Substitutions in a minibinder directed against UPF0145 protein VV2_1464

The target was the UPF0145 protein VV2_1464 from Vibrio vulnificus.

Target sequence: MIVTTTQHIEGKKIIAYKGVIAGEAILGANLFKDLFAGIRDMVGGRSGTYERELERARTIAFQELEQKARELGANAIVGVDIDYEVLGQSNGMLMVSASGTAVVIE

Starting binder sequence: DERELAYFFFAAMLMAMSLIRSGKYSEKEKEKFVSDMRFILKAAKEIAKDFPDDERLRREAEEVEEFLKSQ

This is the structural model for those sequences.
């Protein structure tokens, strides 16, 4: 399935709009310490747990997005936006979210 | 993509700031977070240079910088 941040796909026509869809993954404070250390290692030139944690969170968010698109009968998702938000003032949680518009392209 | 990576770096730093302010971490853990944050901020700002009109990246960089100055 084509998933893109653009509003259109070059060389394809949008023939149906199936609706706005979203997917989310949430990381709690207990796992954040290891995530943060992994980010530090990445910027220092070492591979680490950061890539695994980011990929896991994205995979969950994107899998949910694609599943919802399939359930609506779509074959593509356009206008995808990925966001990272902190939830909770004193017990922060990191949310990875993806949203987009499910469409049928030909 | 590089913009998304910058968003992720800033979100992670903002979460670290929230947790430090909550008082959940020991002084040693706080020092480690602050030290790591300085390196991550440098990398995030390098990426942000490619997106100079991105208001979110600019605002969040200012927030992290202000926090680190107080440390």
């Amino acid at each position: 399935m084509i998933v893109t941040t653009t509003q259109h796909i070059e060389g394809k026509k949008i023939i149906a709009y199936k609706g706005v869809i979203a997917g989310e993954a949430i990381l709690g404070a207990n796992l954040f310490k290891d995530l943060f250390a992994g980010i530090r290692d990445m910027v220092g030139g070492r591979s680490g747990t950061y890539e695994r944690e980011l990929e896991r969170a994205r995979t969950i968010a994107f899998q949910e997005l694609e599943q919802k698109a399939r359930e609506l009968g779509a074959n593509a998702i356009v206008g995808v936006d990925i966001d990272y938000e902190v939830l909770g003032q004193s017990n922060g949680m990191l949310m990875v979210s993806a949203s987009g518009t499910a469409v049928v392209i030909e | 993509d590089e913009r998304e990576l910058a968003y992720f770096f800033f979100a992670a730093m903002l979460m670290a700031m929230s947790l430090i302010r909550s008082g959940k971490y020991s002084e040693k853990e706080k020092e480690k977070f602050v030290s790591d944050m300085r390196f991550i901020l440098k990398a995030a700002k390098e990426i942000a240079k490619d997106f100079p009109d991105d208001e979110r990246l600019r605002r969040e960089a200012e927030e992290v910088e202000e926090f680190l100055k107080s440390q």

All structures and binding outcomes described here were computed, not measured by experiment.

1. The first design changed binder lysine 24 to tyrosine, in a loop where the lysine hydrogen-bonded to target Asn91. This variant was predicted to bind about as tightly as the starting binder, which remained the reference, meaning the best design so far. The tyrosine rested against target Ala29 instead, apparently an even exchange.

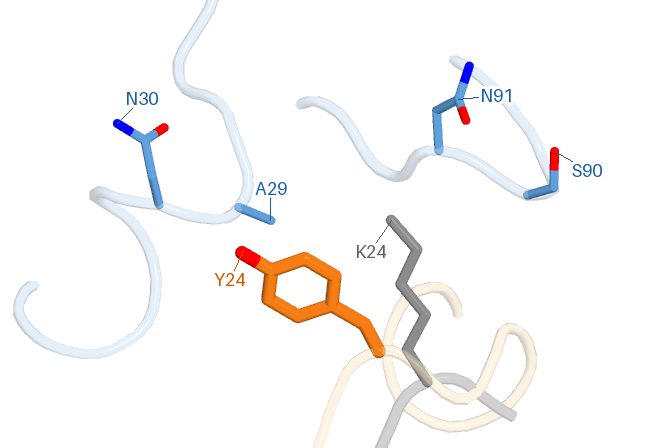
Binder lysine 24 (gray) to tyrosine (orange), with target residues including Ala29 and Asn91 (blue). The close-ups each come from a single predicted structure, whose polar contacts are dashed; a bond that most other predictions lack is treated as absent in the text.

2. Binder alanine 11, which lay against target Tyr84 from the first helix, was changed to tyrosine. With this substitution, predicted affinity stayed roughly where it was, and the reference was kept. The binder shifted, placing the new ring against target Met93 and Leu94. Binder Glu4 left target Arg58 and Tyr84, but new hydrogen bonds to target Ser90 and Asn91 may have compensated.

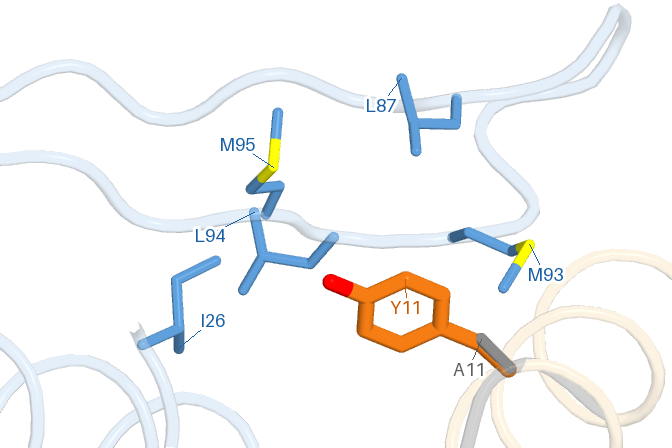
Binder alanine 11 to tyrosine near target Met93 and Leu94, with the old binder superimposed on the new pose.

3. Two substitutions were made in the binder's second helix: phenylalanine 33 to methionine and isoleucine 40 to glutamate. The phenylalanine had touched target Phe32, Lys33 and Phe36, and the isoleucine target Phe36, Ile39 and Arg40. Relative to the reference, predicted affinity was lowered, and the pair was dropped. No reliable placement of the binder emerged. Burying a charge against nonpolar residues may have been costly, as may losing the aromatic ring.

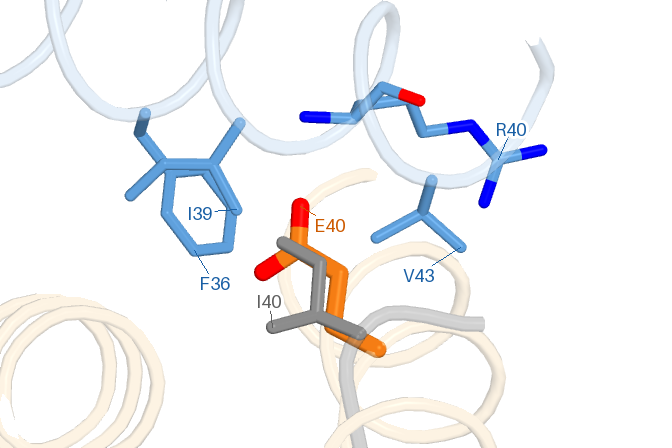
Binder isoleucine 40 to glutamate, with target Phe36, Ile39, Arg40 and Val43.

4. This design changed binder aspartate 1 to serine, at the amino terminus, and binder arginine 58 to lysine, in the third helix. Neither original residue touched the target consistently. Following these substitutions, the modelled complex was more stable, and the design became the reference. The new residues also lacked lasting contacts. Binder Ser18 gained a hydrogen bond to the backbone of target Gly92, but no direct contact explained the improvement.

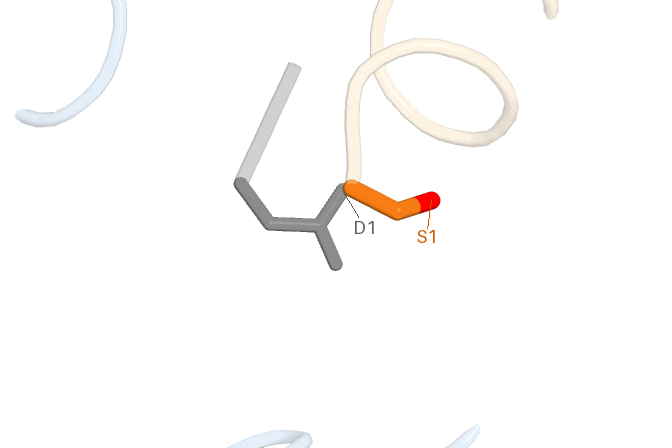
Binder aspartate 1 to serine, with no target residue near enough to be drawn.

5. Binder methionine 15 to phenylalanine was combined with aspartate 36 to glutamate. The methionine, in the first helix, had nestled among target Phe32, Val86, Gly92, Met93 and Leu94; the aspartate, in the second, had touched target Phe36 and formed a salt bridge with target Arg40. The variant was predicted to bind far less tightly than the reference and was discarded. Its pose was uncertain. A rigid ring might not fit where flexible methionine did, or the longer acid might misalign the salt bridge.

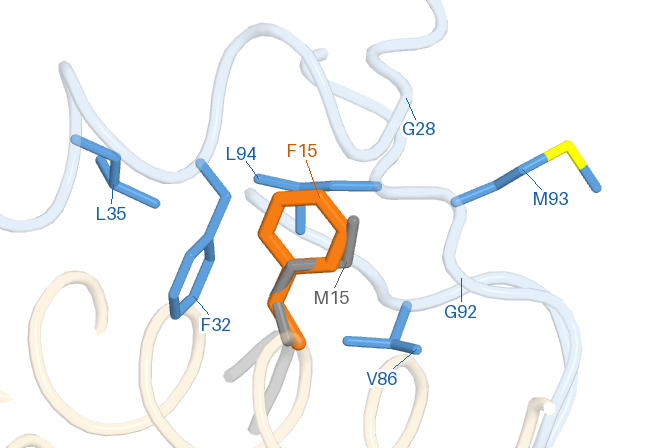
Binder methionine 15 to phenylalanine, with target Phe32, Val86, Met93 and Leu94.

6. Binder serine 18, a first-helix residue hydrogen-bonded to the target backbone at Asn91 and Gly92, was changed to valine. With valine, computed affinity fell, and the reference stood. The new side chain only grazed target Val86, Gly88, Gln89 and Gly92. The hydrogen bonds disappeared, suggesting that a small hydroxyl suited this loop's exposed backbone better than a branched hydrocarbon.

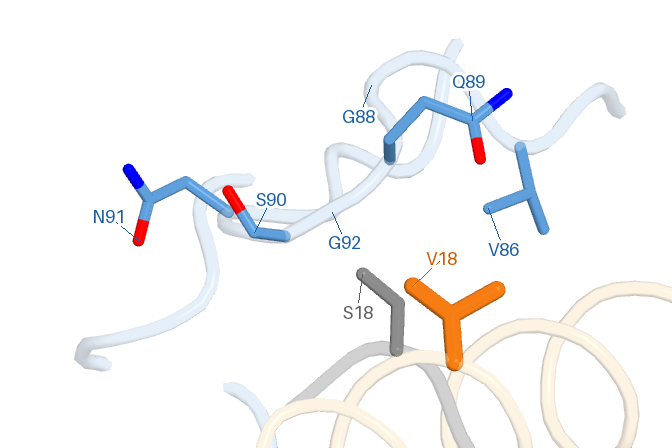
Binder serine 18 to valine, with target Val86 and the Gly88 to Gly92 loop.

7. In the binder's first helix, phenylalanine 8 was changed to leucine. The ring had contacted target Leu35, Ile39, Leu54, Ala57 and Tyr84. Predicted affinity was raised relative to the reference, which this design replaced. Leucine retained target Ile39, Ala57 and Tyr84, and binder Ser18 gained contact with target Ser90, although a salt bridge from binder Glu29 to target Lys33 was lost. The smaller nonpolar residue may have seated more comfortably in the pocket.

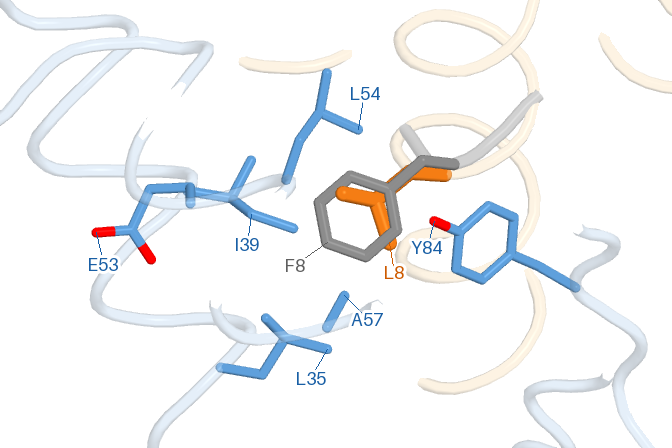
Binder phenylalanine 8 to leucine, with target Ile39, Leu54, Ala57 and Tyr84.

8. Binder alanine 12, lying against target Phe32 and Phe36 midway along the first helix, was changed to isoleucine. Following this substitution, the modelled complex was far less stable, so alanine was retained. Isoleucine additionally reached target Leu35 and Ile39, but binder Ala16 lost target Phe32 and binder Met15 lost target Gly92. The added bulk probably wedged the surfaces apart.

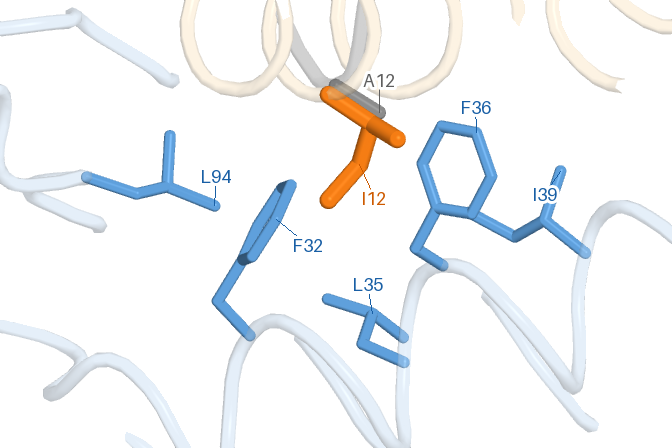
Binder alanine 12 to isoleucine, with target Phe32, Leu35, Phe36 and Ile39.

9. Leucine 8 to phenylalanine was paired with arginine 21 to lysine in the binder's first helix. The leucine had touched target Ile39, Ala57 and Tyr84, while the arginine hydrogen-bonded to target Gln89 and lay against target Ser90. This variant was predicted to bind much less tightly than the reference and was set aside. The ring regained target Leu35 and Leu54, whereas lysine made no persistent contact. Reversing the earlier gain and releasing the target loop plausibly both contributed.

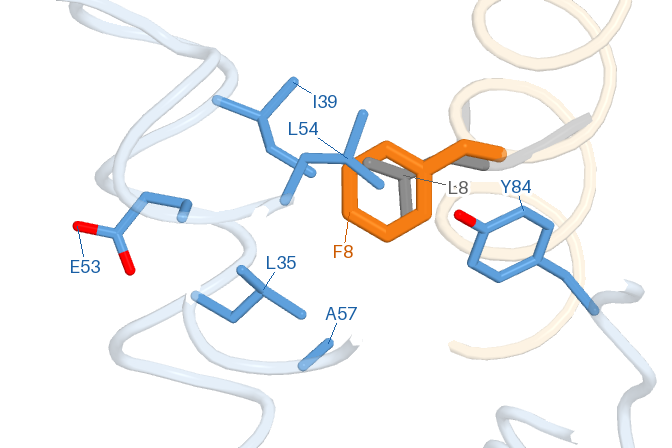
Binder leucine 8 to phenylalanine, with target Leu35, Ile39, Leu54 and Tyr84.

10. This design changed binder alanine 12 to phenylalanine and serine 18 to glutamate. The alanine had met target Phe32 and Phe36; the serine had touched target Ser90 and hydrogen-bonded to target Asn91 and Gly92. With the pair, predicted affinity fell sharply, and neither was kept. The binder could not be positioned with confidence. Crowding at either site would agree with the earlier single substitutions.

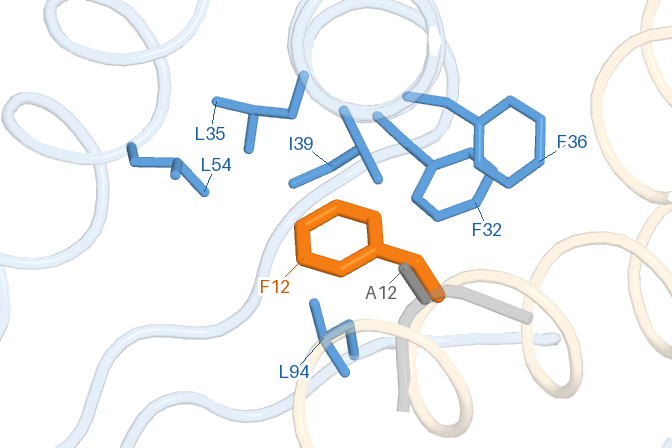
Binder alanine 12 to phenylalanine, with target Phe32, Leu35, Phe36 and Ile39.

11. Binder serine 18 to valine was combined with phenylalanine 39 to isoleucine. The serine had held the target loop at Ser90 to Gly92, and the second-helix phenylalanine had rested on target Arg40. Compared with the reference, computed affinity was lowered, and the design was dropped. Valine touched target Gly92 without hydrogen bonding, and isoleucine only brushed target Val43. Since valine alone had been unfavorable, the isoleucine's effect remained unclear.

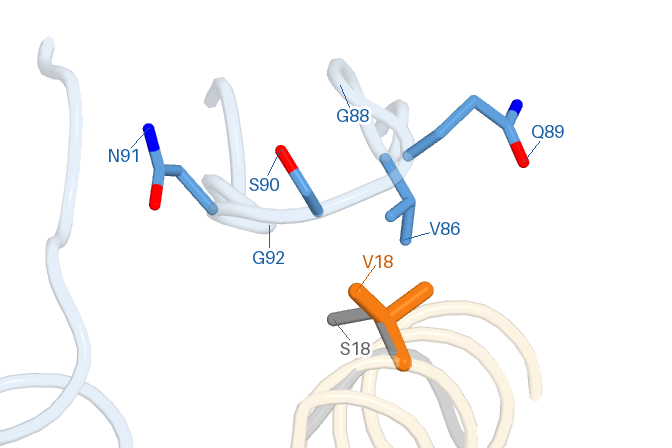
Binder serine 18 to valine, with target Val86, Ser90, Asn91 and Gly92.

12. Binder serine 18, hydrogen-bonded to target Asn91 and Gly92, was next changed to histidine. Following this substitution, the predicted complex was less stable, leaving the reference unchanged. Histidine contacted target Val86, Gln89 and Gly92 and hydrogen-bonded to the Gln89 backbone, but the original bonds vanished and binder Arg21 lost target Ser90. Polarity alone seemed insufficient; small size probably mattered too.

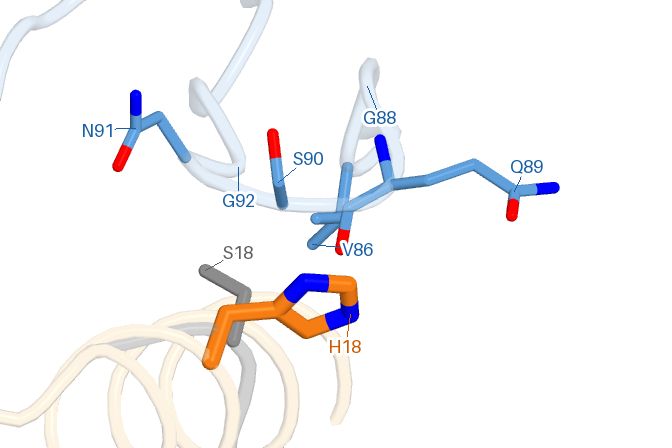
Binder serine 18 to histidine, with target Val86, Gln89 and Gly92.

13. Binder methionine 37, which only skimmed target Phe36 from the second helix, was changed to isoleucine. The variant was expected to bind about as tightly as the reference and was not carried forward. Isoleucine made the same faint contact, while binder Phe39 moved from target Arg40 to Val43 and Gly44. This peripheral position apparently accepted either nonpolar shape.

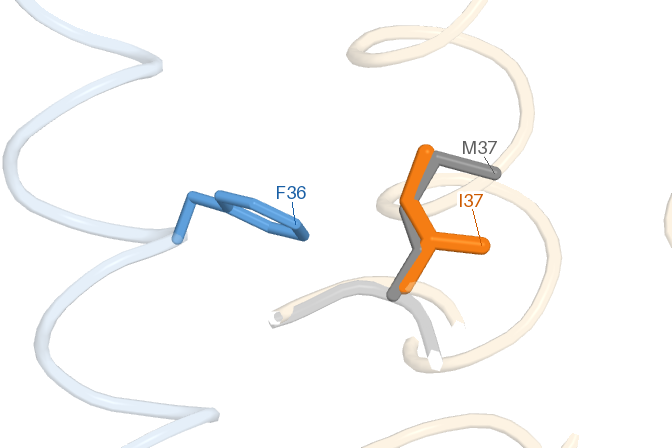
Binder methionine 37 to isoleucine, with target Phe36.

14. Binder isoleucine 40, set against target Phe36, Ile39 and Arg40, was changed to phenylalanine. With this substitution, modelled affinity fell steeply, and the reference was retained. The ring kept those partners and added target Val43, but binder Met15, Ala16 and Ser18 lost target Leu94, Phe32 and Ser90, respectively. Extra bulk on the second helix may have levered the first out of position.

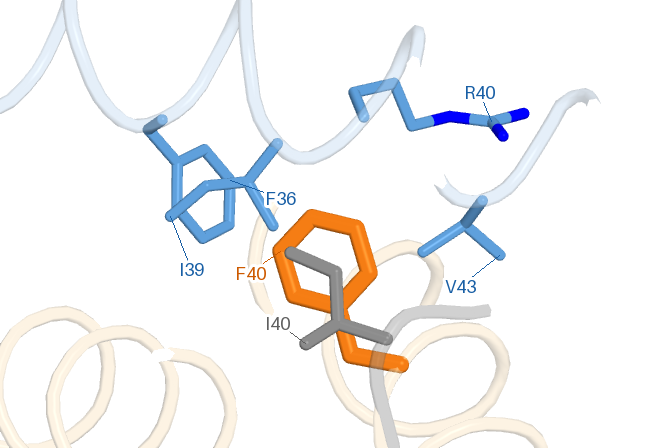
Binder isoleucine 40 to phenylalanine, with target Phe36, Ile39, Arg40 and Val43.

15. Binder serine 18 to lysine accompanied lysine 24 to histidine. Both original residues had engaged target Asn91, and the serine also target Ser90 and Gly92. Relative to the reference, predicted affinity was greatly lowered, and the pair was rejected. The new lysine touched target Val86 and hydrogen-bonded to the target Gly88 backbone, while histidine met target Ala29. Binder Glu4 lost target Tyr84 and approached the like-charged target Asp81, suggesting a disturbance extending along the helix.

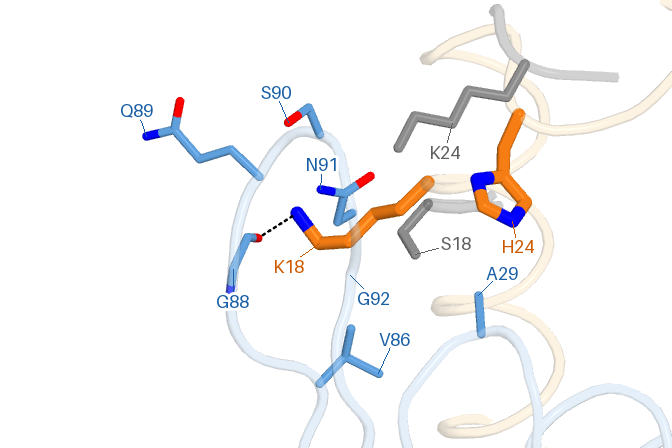
Binder serine 18 to lysine and lysine 24 to histidine, with target Ala29, Val86, Gly88 and Asn91.

16. This design changed binder phenylalanine 9 to leucine and isoleucine 40 to valine. The first-helix phenylalanine had touched target Ile39, Met42, Val43 and Tyr50, and the isoleucine target Phe36, Ile39 and Arg40. Following both substitutions, the modelled complex was slightly more stable, and the design became the reference. Leucine only grazed target Ile39 and Met42, valine retained target Phe36 and Ile39, and binder Ile47 reached target Tyr50. Smaller side chains may have allowed a closer approach, though neither could be credited alone.

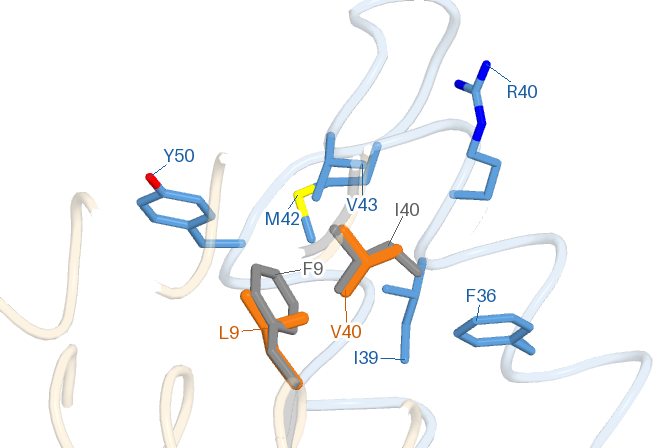
Binder phenylalanine 9 to leucine and isoleucine 40 to valine, with target Phe36, Ile39, Met42 and Tyr50.

17. Binder leucine 8, now surrounded by target Ile39, Leu54, Ala57 and Tyr84, was changed to arginine. This variant was predicted to bind far less tightly than the reference and was discarded. No dependable pose was obtained. The largely nonpolar pocket probably could not compensate for stripping water from a long, charged side chain.

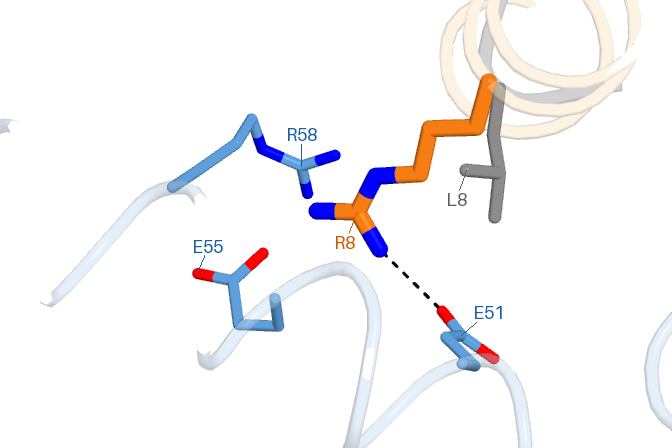
Binder leucine 8 to arginine near target Glu51, Glu55 and Arg58, with the old binder superimposed on the new pose.

18. Binder alanine 12 to valine was combined with valine 40 to phenylalanine. The alanine had touched target Phe32 and Phe36, and the original valine target Phe36 and Ile39. With these substitutions, predicted affinity fell markedly, and the reference stood. Binder Val12 added target Ile39, and binder Phe40 added target Arg40 and Val43, but the first helix lost packing against target Tyr84 and Phe32. As with earlier enlargements at these positions, overfilling was the likely cause.

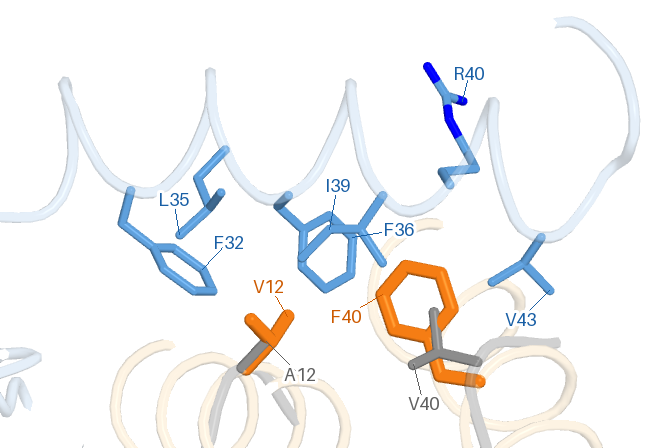
Binder alanine 12 to valine and valine 40 to phenylalanine, with target Phe32, Phe36, Ile39 and Val43.

Design 16 was the best overall, carrying aspartate 1 to serine, phenylalanine 8 to leucine, phenylalanine 9 to leucine, isoleucine 40 to valine and arginine 58 to lysine. It was predicted to bind far more tightly than the starting binder, with moderate confidence in the modelled interface.

Final binder sequence: SERELAYLLFAAMLMAMSLIRSGKYSEKEKEKFVSDMRFVLKAAKEIAKDFPDDERLKREAEEVEEFLKSQ

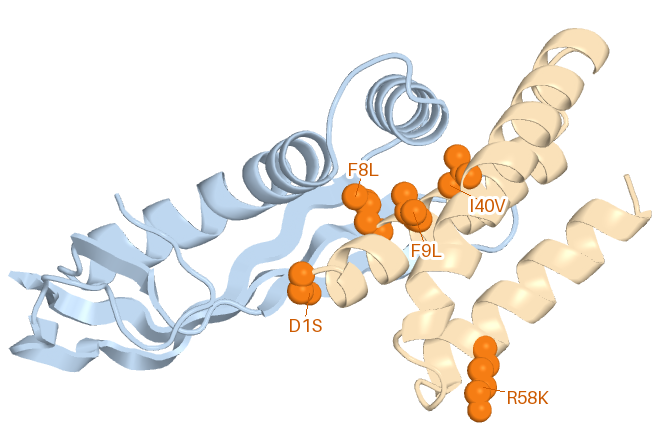
The final complex, with the target pale blue, the binder pale orange and side chains differing from the start as orange spheres.

The predictions favored a closely fitting nonpolar face of modest side chains. On the binder's first helix, this meant leucine at position 8, in the pocket lined by target Ile39, Leu54, Ala57 and Tyr84, and alanine at position 12, against target Phe32 and Phe36. Binder Met15 spanned target Phe32, Val86 and Leu94, though it was never varied alone. At binder position 18, serine, bonded to the target loop's backbone, fared better than every alternative tried. On the second helix, valine or isoleucine suited position 40.

Salt bridges joined binder Glu4, Asp36 and Arg56 to target Arg58, Arg40 and Asp83, respectively, although their individual value was not isolated. Binder positions 11, 24 and 37 tolerated the single substitutions tried. The predictions disfavored enlarging positions 12 and 18, aromatic rings at 8 and 40, and charge at 8 and possibly 40. Larger residues often gained local contacts while the rest of the modelled interface loosened.